Scientist: The target is a VRR-Nuc domain protein from unclassified Caudoviricetes.

Target sequence: MARTPEGKFQDALVKSLEDIFTDCLIQKNDANYRQGVPDLLILFRGKWALLEVKKSANEKPRPNQPYYVAWAQRNSYGAFIFPENRDQIVKELYDFFFDQNRRKDEISVQRSLEASG

Starting minibinder: MARRRRRFRLSKELILKLMEILMEVLALIAKRFKDGPISPEQLREYFSSAIDMIIKAMKEEEEE

Computed backbone of the complex, before any changes:
């Protein structure tokens, strides 16, 4: 049975994420799409991320997909991922999941206090 | 007295969506168990991720 290019990309991506994020849980959404359930949901170290998989950078998102990606970006991590940006997104995911200090304003204040003192 | 009453009530559709998310997370945890034991810390982390997502989905529904 022939796999689509998007399906081949998604399968390889999932394997790579499982190697990088040891013991993560990844939910794949099959052909039976449900509202509120994105293409990939990743659970790792008390955080979560949503990825919408596209076959290429030129593929337009469906109307509901930008909504779910934006929601994930506001609340955790969200992105459209395709072969052309795959390496960048995986790097961003790595930084997101392993970043214990997400308080940029607090870090800037702390550096200012250290510099003055 | 006076109590602060939330306008949002959990609809049947939202409850079913939340239950579907929980059932799928439990299935993923069970699949992971097949590869070896899961420590209590790992289990807590898996559910913490899922609960955070659920709470944020509930807050998004309230704002609509």

Colleague: All structures and binding changes here are computed, not measured, and reflect how a structure prediction model rates each variant's interface.

Scientist: The first round is E24L/I29L/E45I. In the binder's first helix, E24 hydrogen-bonds to target Q27 and pairs with R34, while I29 touches target L25. In its second, E45 lies against target R45.

Colleague: The variant is predicted to bind much more weakly, with no reliable placement on the target. Losing E24's polar bonds may matter, but the mutations can't be separated.

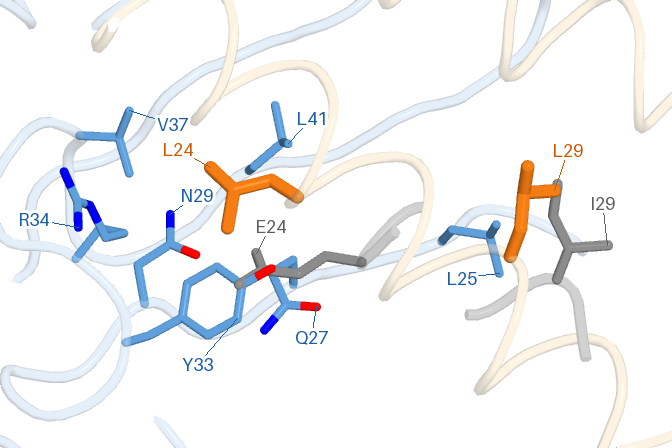
E24L/I29L near target L25, Q27 and R34, with old side chains gray, new ones orange and target residues blue. Dashes in these pictures mark polar contacts in a single prediction; the text goes by what most predictions agree on, which may be fewer bonds.

Scientist: What about M53Q? This second-helix methionine nestles among target L41, W48, L50 and W71.

Colleague: Predicted binding is sharply reduced, and the pose becomes uncertain. A polar amide probably suits that hydrophobic patch poorly.

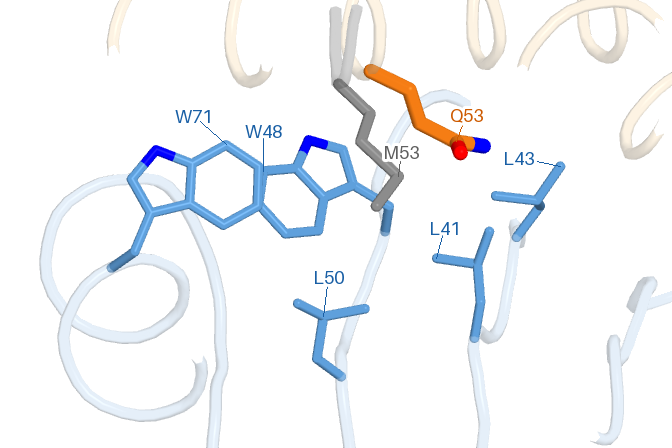
M53Q overlaid on the earlier pose, with target L41, W48, L50 and W71.

Scientist: And E45W, replacing the glutamate beside target R45?

Colleague: It is predicted to bind far more weakly, without a dependable pose. Tryptophan adds bulk and removes a negative charge near arginine, and either could hurt.

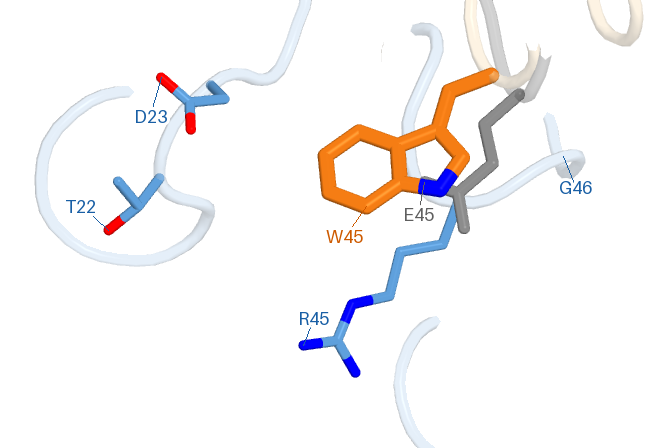
E45W overlaid on the earlier pose, near target R45 and G46.

Scientist: L28R changes a first-helix leucine that rests on target Q27.

Colleague: Predicted binding falls steeply, leaving no trustworthy arrangement. A long, charged side chain may fit badly against that target strand.

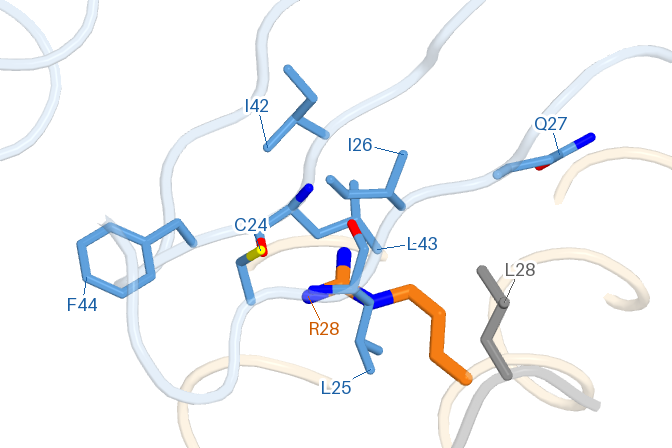
L28R overlaid on the earlier pose, near target L25 and Q27.

Scientist: L28Q/E45R/E60D revisits the neighbors of target Q27 and R45, and shortens E60, which touches target W71 and pairs with R74.

Colleague: Predicted binding is greatly reduced, and the placement is unclear. Facing arginine with arginine could be costly, as could the other two mutations.

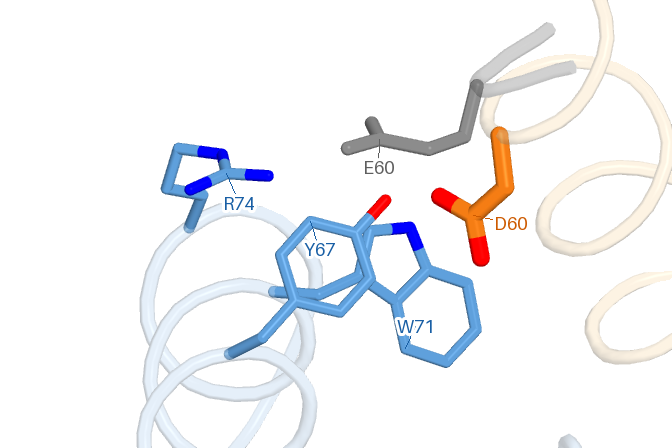
E60D overlaid on the earlier pose, near target W71 and R74.

Scientist: Next is E20I/Q42R/Y46F. Binder E20 grazes target R34, Q42 hydrogen-bonds to target D23, and Y46 bonds to D23's backbone while leaning on L25.

Colleague: This is predicted to bind much more weakly, with no settled pose. Phenylalanine lacks tyrosine's hydrogen-bonding hydroxyl, which is one possible cause.

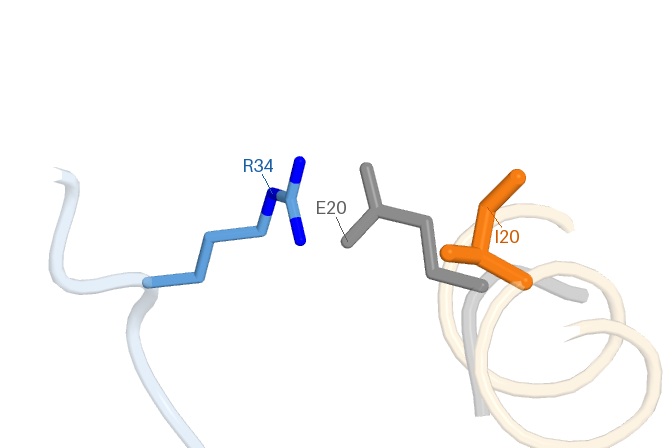
E20I overlaid on the earlier pose, beside target R34.

Scientist: What does E20N do alone, at that glancing contact with target R34?

Colleague: Predicted binding is essentially unchanged. Asparagine also just brushes R34, so the charge seems dispensable in this design.

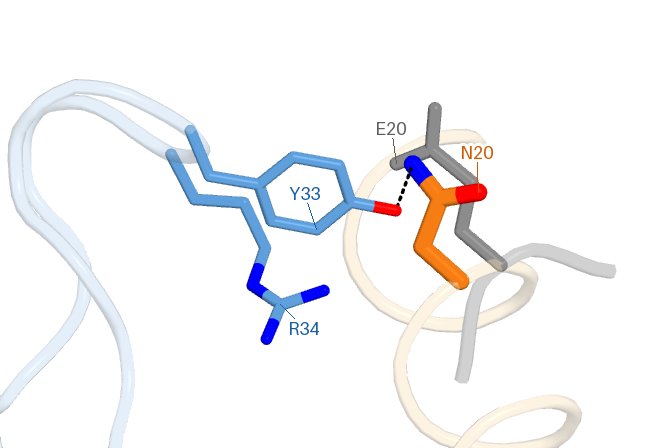
E20N near target Y33 and R34.

Scientist: Then S49G/A50G/M53I. Binder S49 fits against target L43, G46 and K47, bonding to the backbone of the latter two. A50 skims target L43, and M53 fills the patch around W48.

Colleague: Predicted binding drops heavily, and no pose is convincing. Adjacent glycines may loosen the second helix, and isoleucine may lack methionine's reach.

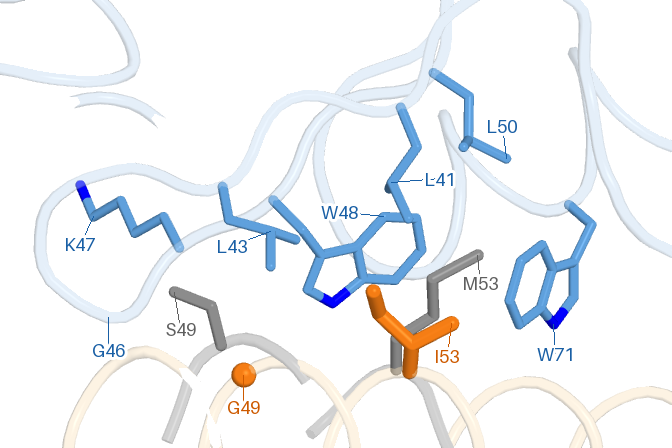
S49G/M53I overlaid on the earlier pose, near target L43, G46, K47 and W48.

Scientist: E24D/I29V/A57V alters the binder's contacts with target Q27 and R34, L25, and W71, respectively.

Colleague: It is predicted to bind more weakly, and its position is uncertain. The shortened side chains might fall short, or valine might crowd W71.

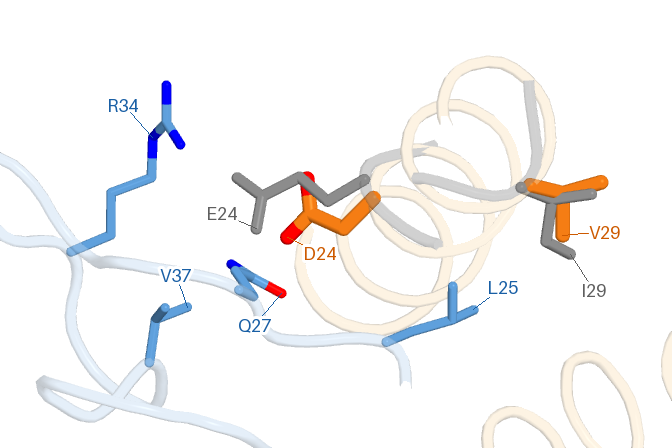
E24D/I29V overlaid on the earlier pose, near target L25, Q27 and R34.

Scientist: How about S49N, at the serine tucked against target G46 and K47?

Colleague: Predicted binding is strongly reduced, without a credible pose. There may be too little room for asparagine so near the target's backbone.

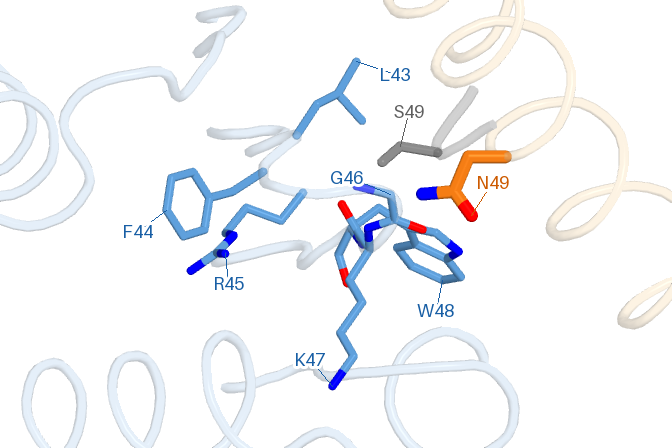
S49N near target L43, G46 and K47.

Scientist: R32K changes a first-helix arginine that forms a salt bridge with target D23.

Colleague: It is predicted to bind more tightly and becomes the current lead. Lysine gives up the bridge and lies against target L25. Elsewhere, binder L14 gains target W71 and M53 loses target L50. The new packing may outweigh an exposed charge pair.

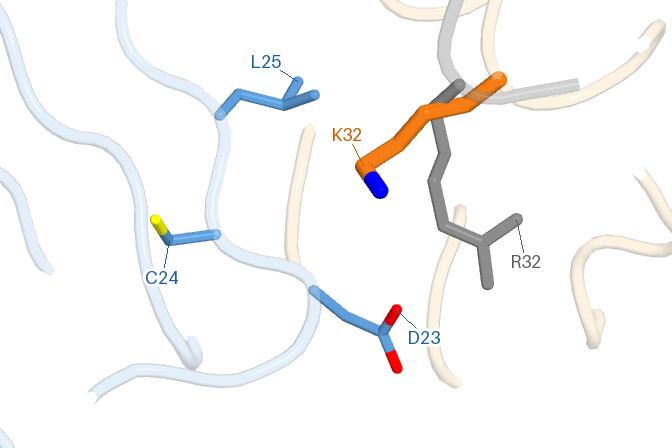
R32K near target D23 and L25.

Scientist: On that lead comes I21L/Y46H/M53V. First-helix I21 touches target N29 and R34, Y46 engages target D23 and L25, and M53 meets target L41, W48 and W71.

Colleague: Predicted binding is reduced. Leucine shifts to target Q27 and L41, histidine preserves tyrosine's contacts, and valine misses W71, as does binder L14 now. Less coverage of W71 is a plausible cause, though not isolated.

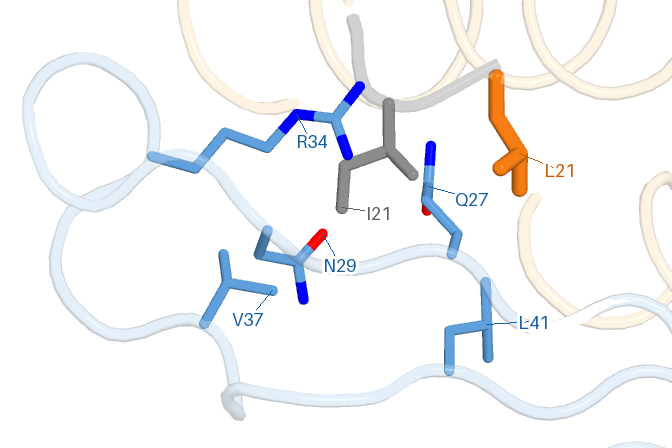
I21L near target Q27, N29, R34 and L41.

Scientist: And Y46L alone, at the tyrosine that bonds to target D23's backbone and covers L25?

Colleague: The variant is predicted to bind far more weakly than the current lead, with no reliable pose. Leucine offers neither a ring nor a side-chain hydrogen bond, and either may be needed.

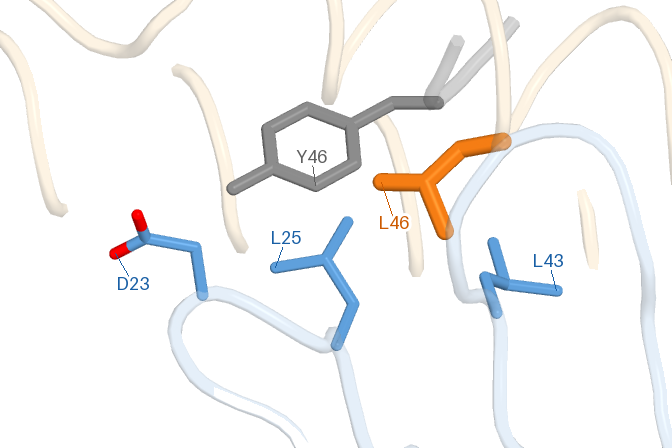
Y46L overlaid on the earlier pose, near target D23, L25 and L43.

Scientist: L14E puts a charge early in the first helix, where leucine touches target Y68 and W71.

Colleague: Predicted binding is improved, so it joins R32K in the current lead. E14 lies against target Y67 and Y68, with a backbone hydrogen bond to Y68. Binder L10 picks up Y68 and W71, and L18 picks up Y68, although E60 loses its bridge to target R74. Those leucines may compensate by taking over the aromatic surface.

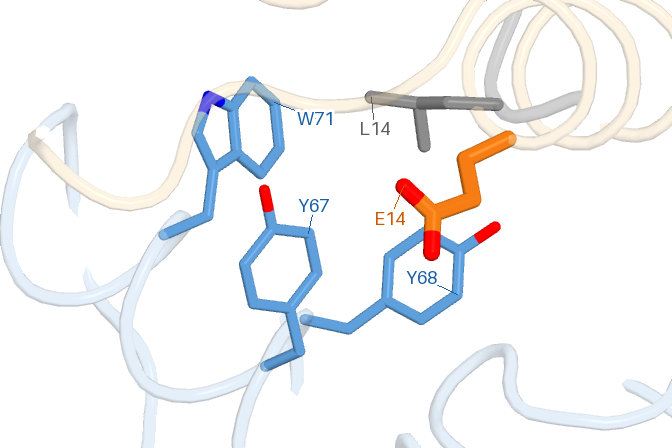
L14E near target Y67, Y68 and W71.

Scientist: Now I21V/L22G/S49A. Binder I21 contacts target Q27, R34 and V37, L22 hardly reaches target L41, and S49 still bonds to the backbone of target G46 and K47.

Colleague: This is predicted to bind more tightly, and all three carry forward. V21 touches target N29, and both it and binder V25 make backbone hydrogen bonds to target Q27, while E24 loses its own bond there. G22 has no consistent contact, and A49 keeps serine's packing without its hydrogen bonds. Smaller side chains may let the helices settle closer, but no single mutation can take the credit.

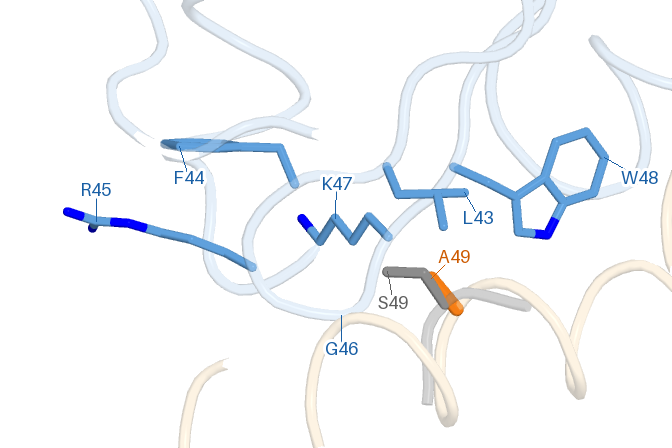
S49A near target L43, G46 and K47.

Scientist: What about M53V by itself, replacing the methionine on target L41, W48 and W71?

Colleague: Against the current lead, predicted binding is reduced. Valine keeps L41 and W48 but misses W71. Binder A57 loses W71 too, though K56 gains it, and I29 and Y46 lose target L43. Methionine's length probably helps span this patch.

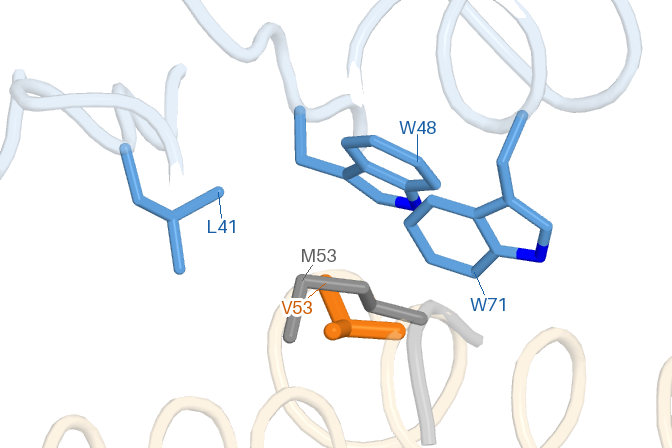
M53V near target L41, W48 and W71.

Scientist: Then F8G/K17N/Q42L. In the binder's opening loop, F8 makes a backbone hydrogen bond to target R74. K17 rests on target R34 and V37, and Q42 bonds to target D23.

Colleague: Predicted binding stays about level, so the current lead stands. G8 only grazes target Y67 and R74, N17 keeps R34 and bonds to target Y68, and L42 touches D23 without a hydrogen bond. Binder E14 loses its bond to Y68. Gains and losses may cancel.

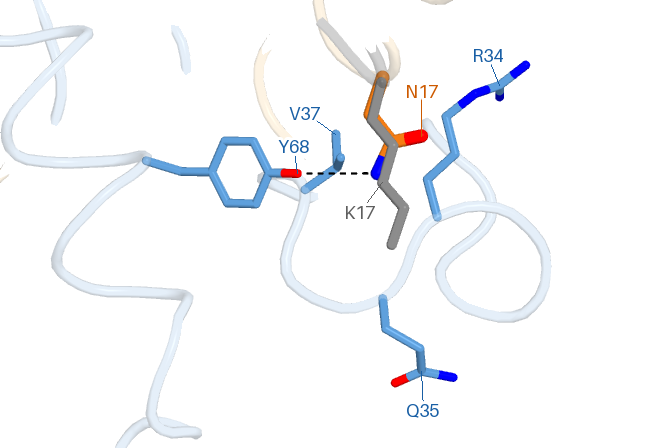
K17N near target R34, V37 and Y68.

Scientist: Which design is best overall?

Colleague: The one carrying L14E/I21V/L22G/R32K/S49A. It is predicted to bind much more tightly than the start, with a confidently modelled interface.

Final sequence: MARRRRRFRLSKEEILKLMEVGMEVLALIAKKFKDGPISPEQLREYFSAAIDMIIKAMKEEEEE

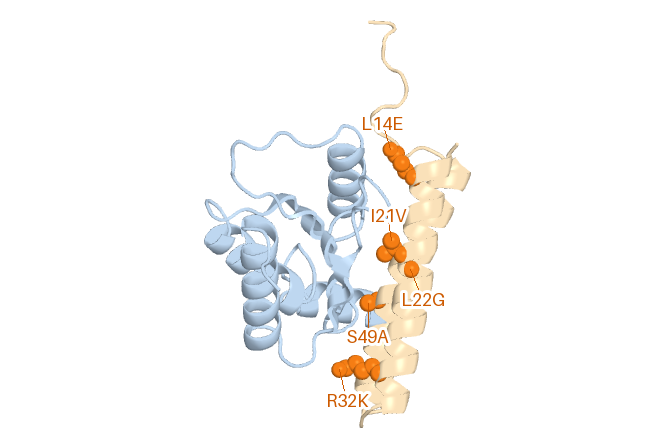
The final complex, with the target pale blue, the binder pale orange and mutated side chains as orange spheres.

Scientist: So what does this target want from a binder?

Colleague: The predictions favor nonpolar cover for the target's strands: binder V25, L28, I29 and the stem of K32 lie across target L25, Q27, L41 and L43. They favor a long hydrophobic residue at binder 53, reaching target L41, W48 and W71, and a hydrogen-bonding ring at 46, beside target D23 and L25. Binder 49 does best small, as serine or alanine.

Binder L10 and L18 cover target Y68 and W71, with glutamate preferred to leucine at 14. The final model also places binder E20 and E24, E45, and E60 by target R34, R45 and R74, respectively, though not every charge pair seems essential. The predictions argue against glutamine or valine at binder 53, asparagine at 49, leucine at 46, arginine at 28 and tryptophan at 45.